Student: The target is a DUF1090 domain-containing protein: MKYRIFLALGLLSLSAGAFASTPCQEKEQDIQREIHYAEKHHNQSRIDGLNKALREVKSSCSDSKLRADHQKKIAEQKEEVAERRHDLDEAKNKGDADKISKREHKLAEAQEQLKALESRDY

The starting design is a 63-residue minibinder: QSFFSDQAFDDFDDDDFELLQFAMDDMADDMAEIAEDGASDERLKRARKRFRRRLRRAADRFL

Here is the predicted structure of the unmutated complex.
Amino acid sequence: MKYRIFLALGLLSLSAGAFASTPCQEKEQDIQREIHYAEKHHNQSRIDGLNKALREVKSSCSDSKLRADHQKKIAEQKEEVAERRHDLDEAKNKGDADKISKREHKLAEAQEQLKALESRDY
Amino acid sequence: QSFFSDQAFDDFDDDDFELLQFAMDDMADDMAEIAEDGASDERLKRARKRFRRRLRRAADRFL
């Protein structure tokens, strides 16, 4: 009974840990792992710098701001895709083969960046 | 000389180089089109906006 509950909490923690960890909590956990590594290597200068970074995250990090900033990046990338599509259409109307090829490449790059951004939550 | 320090620099620099390389290549392409087509306010504005956006994204990795 007690071990089955721990295993269930452990499985939920693995799945829910990835979903339950907020963006700011992940930044704090990353910094704390780096502090632990720096302590093992007796690197006091790095420990001091990482402790400063940890205090800054605790005082100023906002989950809603990180998520909002991510949505802004997505919106800006959608704007770039639209701009690159407009530029491609312009080249097609003029029949400029060299510009068509270049602008197709730039559009594809912008679309890949949008896909990468949309694959993340923040 | 530290063997691990060299590996750490290589890993750290690869991601930073990729972002910076992309920003520089994208700006170079924009400047080439501006030179070819002549400077229009619209193209210059878009080039500046894209460059600032990419620099901001690169700076976010240091913060």

How does it sit?

Tutor: Its second and third helices lie against the target's helices. On helix 2, Asp26, Asp29, Asp30, Glu33 and Asp37 pair with a basic strip formed by target Arg84, Lys99, Arg103 and Lys106. Arginine-rich helix 3 faces an acidic strip running from target Glu76 to Glu90. All structures and binding changes here are computed, not measured.

Student: With aspartate in place of Arg50, does the binder hold on more tightly?

Tutor: Seemingly not; its predicted grip loosens. Arg50 rests against target Glu80 and Arg84 and forms a salt bridge with Glu83. The mutant cannot be placed reliably, but those glutamates would probably repel an aspartate. The starting design remains the current lead.

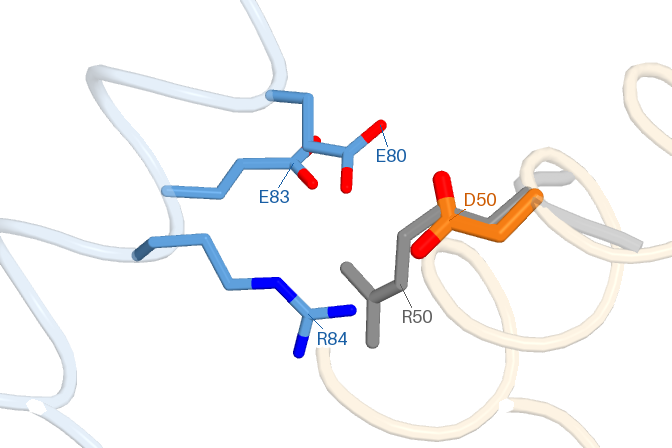
Aspartate in place of Arg50, with the old side chain gray, the new one orange, and target Glu80, Glu83 and Arg84 blue. Dashes in these pictures mark polar contacts in a single prediction; the discussion ignores those that don't recur across predictions.

Student: Is alanine in place of Asp11 an improvement?

Tutor: Yes, a predicted improvement, and it is kept. Asp11, on helix 1, has no stable partner. In a shifted pose, alanine nestles against target Gly49 and Leu50 and makes a backbone hydrogen bond with target Arg46. A small nonpolar group plausibly fits where a charge would be costly to bury.

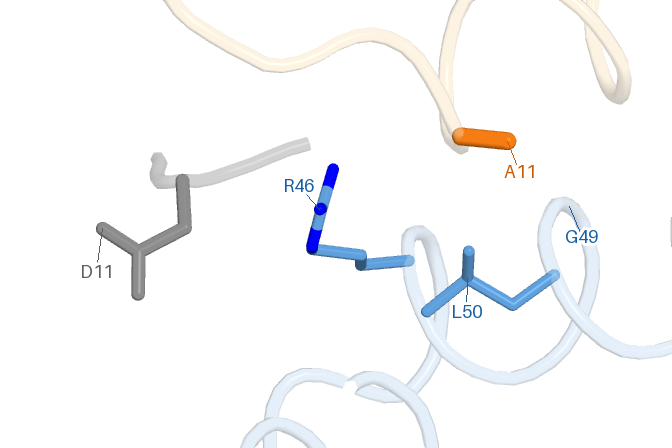
Alanine in place of Asp11, beside target Arg46, Gly49 and Leu50.

Student: Is the binder improved by tryptophan in place of Asp15, plus leucine in place of Arg61?

Tutor: It appears not; modelled binding hardly changes, so neither is kept. Position 15 trades contact with target Lys2 for a backbone hydrogen bond to target Arg46. Position 61 loses its salt bridge to target Glu34 but also sheds a positive charge near that arginine. Gains and losses may cancel.

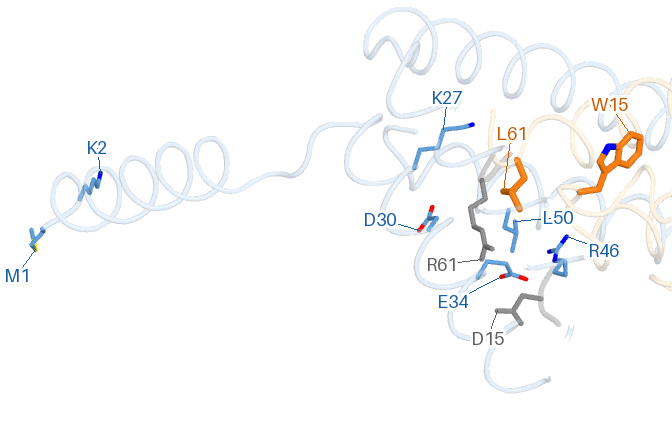
Tryptophan in place of Asp15 and leucine in place of Arg61, with target Lys2, Lys27, Glu34 and Arg46.

Student: Does lysine in place of Glu36 tighten the hold?

Tutor: Seemingly not; the computed hold weakens. Glu36 only grazes target Lys99, and lysine finds no lasting partner, while neighbouring Asp37 loses its salt bridge to target Arg103. Positive charge is probably unwelcome beside the basic strip.

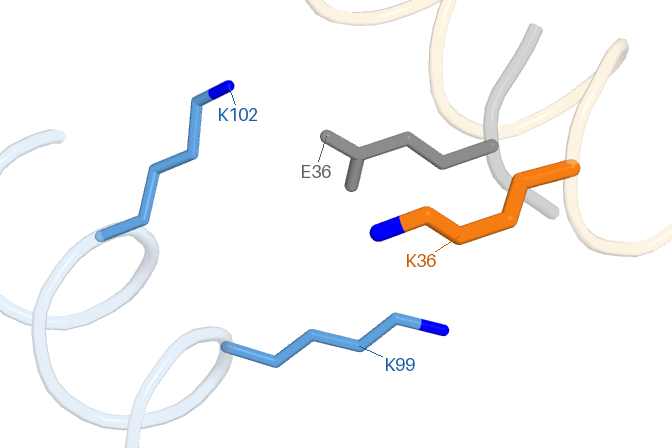
Lysine in place of Glu36, near target Lys99 and Lys102.

Student: Does valine in place of Phe12 improve on the current lead?

Tutor: No, it's a predicted step backward. This loop position loses its backbone hydrogen bond to target Arg46, the binder shifts, and Ala11 leaves target Gly49. Branched valine may favor a different loop shape, which would explain how a side chain disturbs a backbone contact.

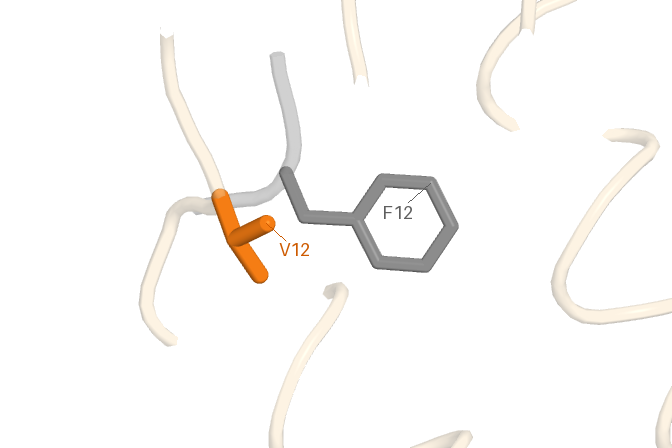
Valine in place of Phe12, with no target residue close enough to show.

Student: Is the binder improved by tyrosine in place of Arg61?

Tutor: It appears not; predicted binding worsens. Arg61 has a salt bridge with target Glu34 and a backbone hydrogen bond with target Lys27. Tyrosine keeps neither, and Ala11 parts from target Leu50 as the pose moves. The charge pair may help position this end of helix 3.

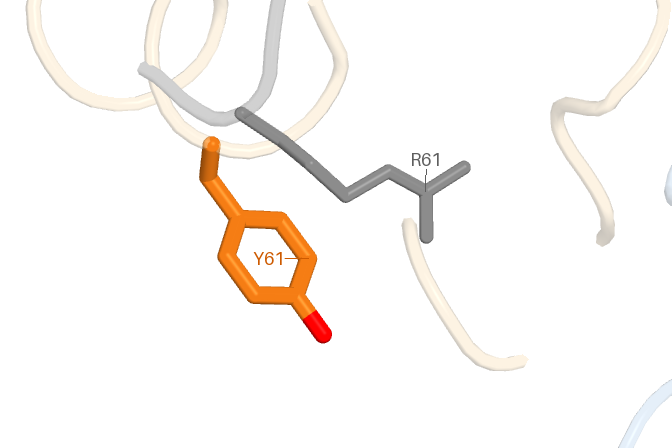
Tyrosine in place of Arg61, with no target residue near enough to draw.

Student: Does the mutant with leucine in place of Arg57 grip more tightly?

Tutor: Seemingly not; its modelled grip slackens. Arg57 hydrogen-bonds to target Gln77, which leucine's side chain cannot do, and leucine merely brushes target Lys73. Binder Arg43 also loses its bridge to target Glu90.

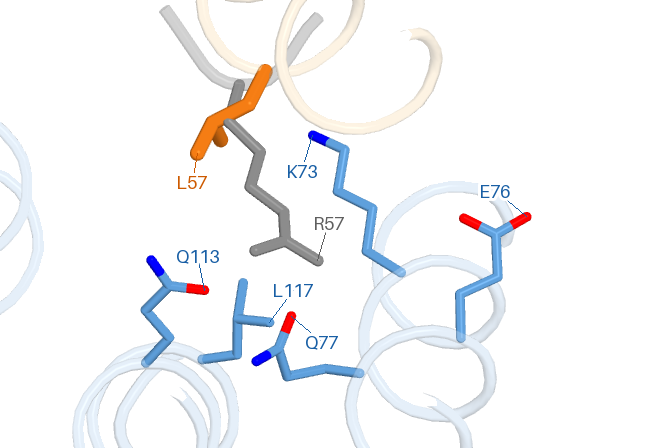
Leucine in place of Arg57, near target Lys73, Glu76 and Gln77.

Student: Is serine in place of Asp10 an improvement?

Tutor: No, it's predicted to be on par, so Asp10 stays. Aspartate hydrogen-bonds to target Ser45, and serine bonds to that residue's backbone. The negative charge seems dispensable here.

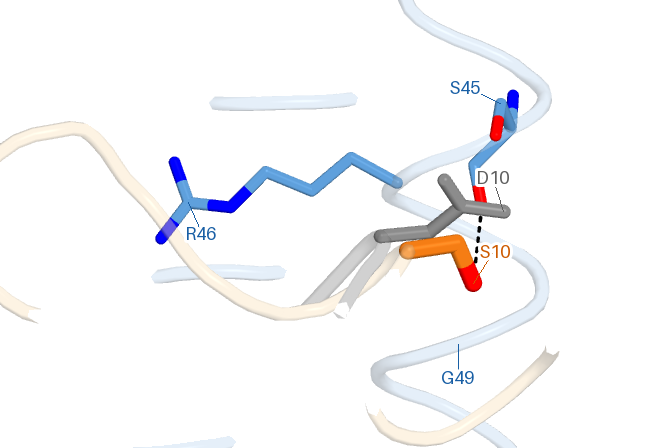
Serine in place of Asp10, beside target Ser45, Arg46 and Gly49.

Student: Is the binder improved by glutamine in place of Ser5, together with tyrosine in place of Ala11?

Tutor: It appears not; computed binding declines. Ser5's faint touch on target Lys52 disappears, as do Ala11's contacts, and the binder shifts. Tyrosine is plausibly too bulky to lie against target Gly49 and Leu50, though the two mutations' effects cannot be separated.

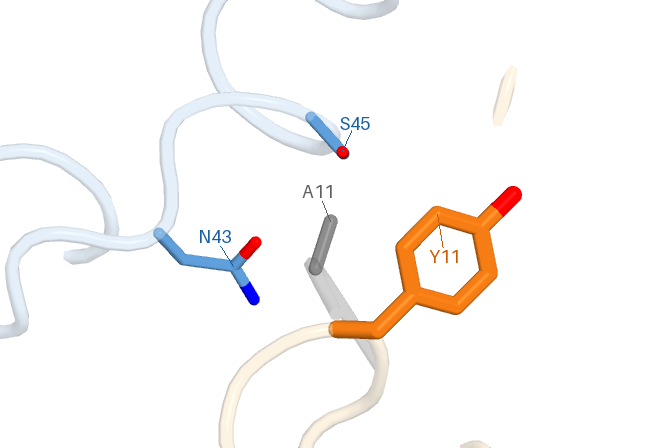
Tyrosine in place of Ala11, with target Asn43 and Ser45.

Student: Does leucine in place of Arg43 give a firmer hold?

Tutor: Seemingly not; the predicted hold loosens. Arg43 bridges to target Asp87 and Glu90, despite lying near target Arg103. Leucine makes no persistent contact and the binder sits differently, suggesting that those bridges align helix 3.

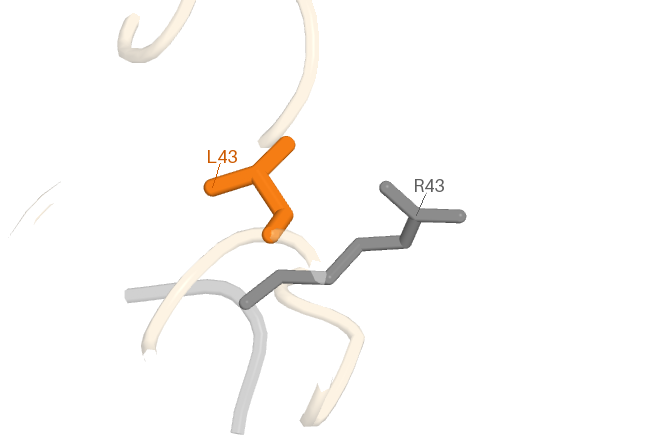
Leucine in place of Arg43, with no target residue within drawing range.

Student: Does serine in place of Asp29 improve on the current lead?

Tutor: Yes, a modelled improvement, and it carries forward. Asp29's salt bridge with target Lys106 becomes a hydrogen bond from serine. That lysine also leaves binder Asp26 and pairs with Asp30 and Glu33. Thinning a crowded row of acids may let the remaining ones pair better.

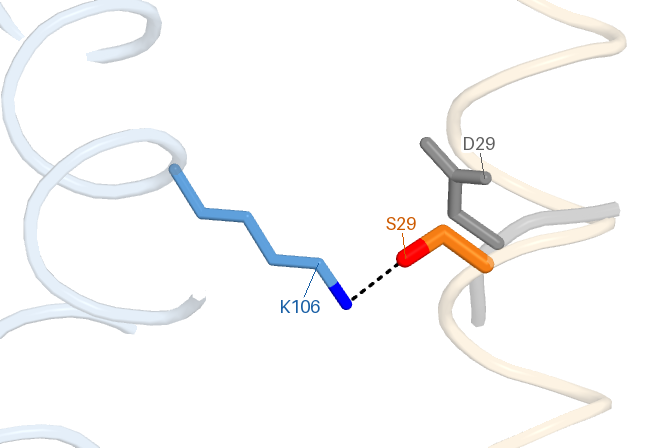
Serine in place of Asp29, beside target Lys106.

Student: Is the binder improved by lysine in place of Arg54?

Tutor: It appears so in the prediction, and this mutant becomes the current lead. Lysine keeps the bridge to target Glu80, still near target Arg84, but drops the hydrogen bond to target Gln113. Elsewhere, binder Glu36 gains a bridge to target Lys102. The local contacts don't explain the gain.

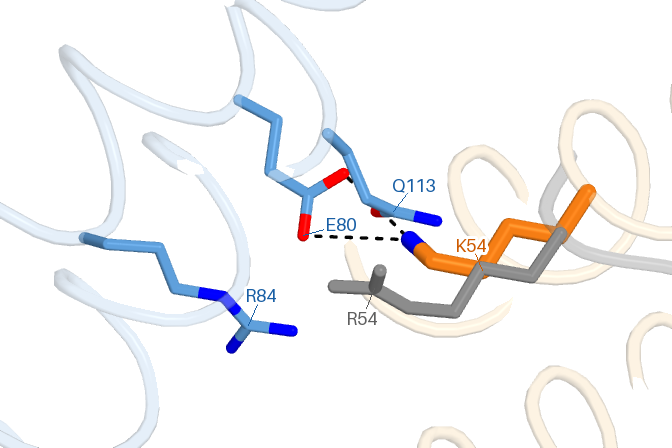
Lysine in place of Arg54, with target Glu80, Arg84 and Gln113.

Student: Does glutamine in place of Arg57 strengthen the grip?

Tutor: Seemingly not; the predicted grip is far looser. Arg57 lies against target Lys73 and hydrogen-bonds to Gln77, whereas glutamine scarcely reaches Lys73. Binder Arg53 switches partners, and Lys49 loses target Glu83. Since leucine also fares worse, arginine's reach and charge may both matter.

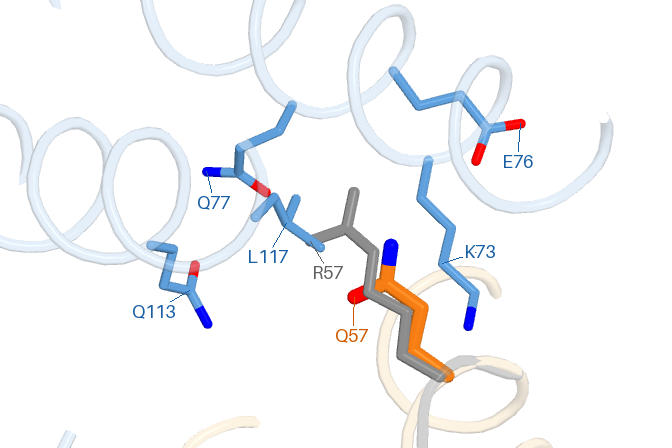
Glutamine in place of Arg57, near target Lys73, Glu76 and Gln77.

Student: Is histidine in place of Phe22, with aspartate in place of Glu33, an improvement?

Tutor: No, it's a computed step backward. Position 22 exchanges packing against target Gln113 for a hydrogen bond to Glu109. The shorter acid at 33 keeps target Arg103 but swaps Lys106 for Lys99. Either mutation could be responsible.

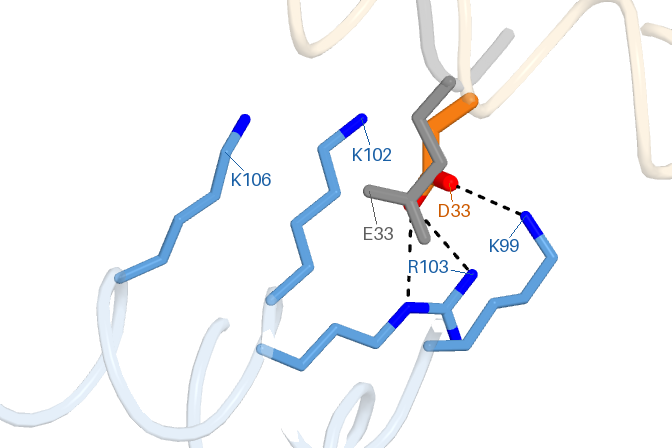
Aspartate in place of Glu33, among target Lys99, Lys102, Arg103 and Lys106.

Student: Is the binder improved by glycine in place of Asp13, plus glutamine in place of Leu63?

Tutor: It appears so; predicted binding strengthens, and both are kept. Glycine removes a negative charge near target Glu34. Glutamine makes a backbone hydrogen bond with target Lys27, which leucine only skims. The gain could come from less repulsion, the new bond, or both.

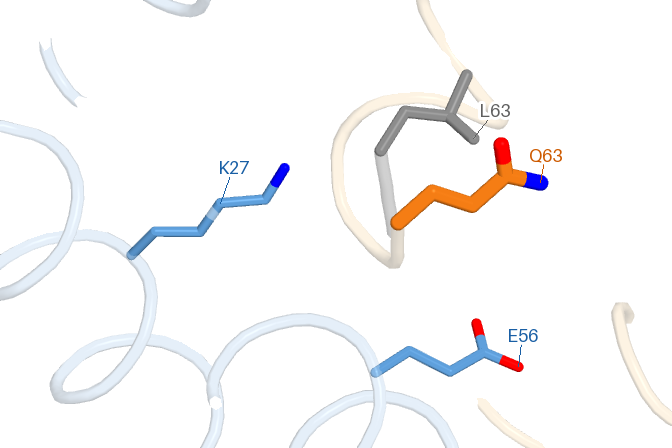
Glutamine in place of Leu63, with target Lys27 and Glu56.

Student: Does the mutant with valine in place of Gly13 hold on more tightly?

Tutor: Seemingly not; its modelled hold is much weaker. Both residues only graze target Arg46, but with valine, Asp10 loses its bond to target Ser45, and Ala11 loses target Arg46 and Leu50. Valine may restrict the loop so that helix 1 sits poorly.

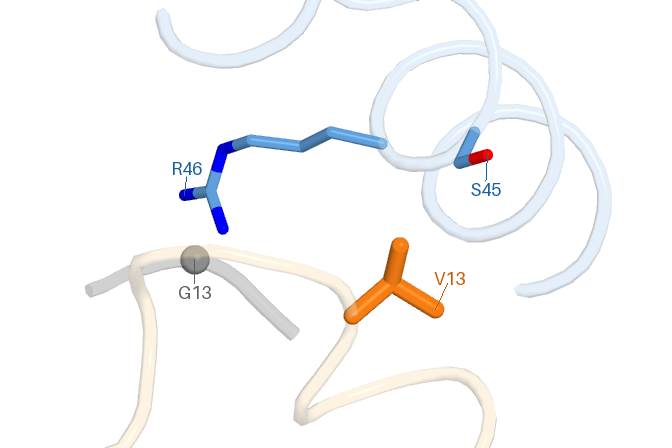
Valine in place of Gly13, near target Ser45 and Arg46.

Student: Does glutamine in place of Phe9, with glutamate in place of Asp26, improve on the current lead?

Tutor: No, it's a predicted step backward. Glutamate loses Asp26's bridge to target Arg84 while staying near target Glu80. Neither residue at position 9 engages the target steadily, yet neighbouring Asp10 and Ala11 lose contacts. Either mutation might contribute.

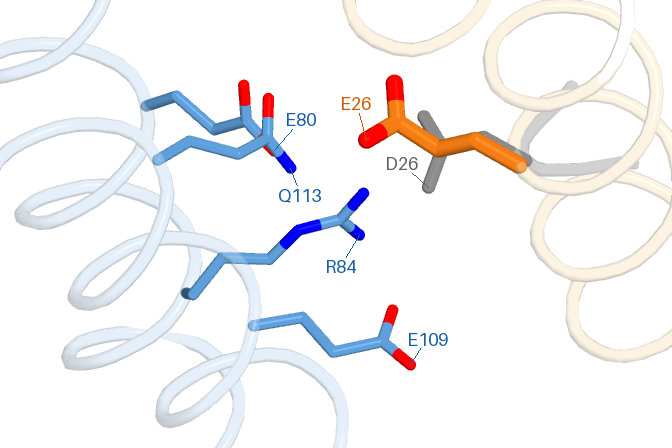
Glutamate in place of Asp26, with target Glu80, Arg84, Glu109 and Gln113.

Student: Which design comes out best overall?

Tutor: The one carrying Ala11, Gly13, Ser29, Lys54 and Gln63: QSFFSDQAFDAFGDDDFELLQFAMDDMASDMAEIAEDGASDERLKRARKRFRRKLRRAADRFQ

It is predicted to bind far better than the start, with a confidently modelled interface.

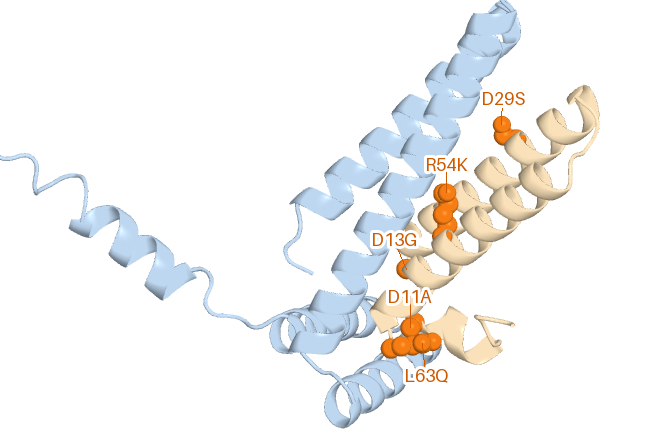
The final complex, with the target pale blue, the binder pale orange, and side chains that differ from the start as orange spheres.

Student: So what does this target want from a binder?

Tutor: The predictions favor two oppositely charged helices. Helix 3 meets the target's acidic strip with long basic side chains, especially arginines at 43, 50 and 57, with lysine preferred at 54. Further along, Arg61 pairs with target Glu34. Helix 2 meets the basic strip with Asp26, Asp30, Glu33 and Asp37, and does better with neutral serine at 29.

They also favor small, nonpolar Ala11 against target Gly49 and Leu50, flanked by a hydrogen-bonding residue at 10 and phenylalanine at 12. Gly13 and Gln63 are supported as a pair. The predictions argue against reversing charges at 36 or 50, putting neutral residues at 43 or 57, placing tyrosine at 61 or valine in the loop at 12 or 13, and, less certainly, adding bulk at 11.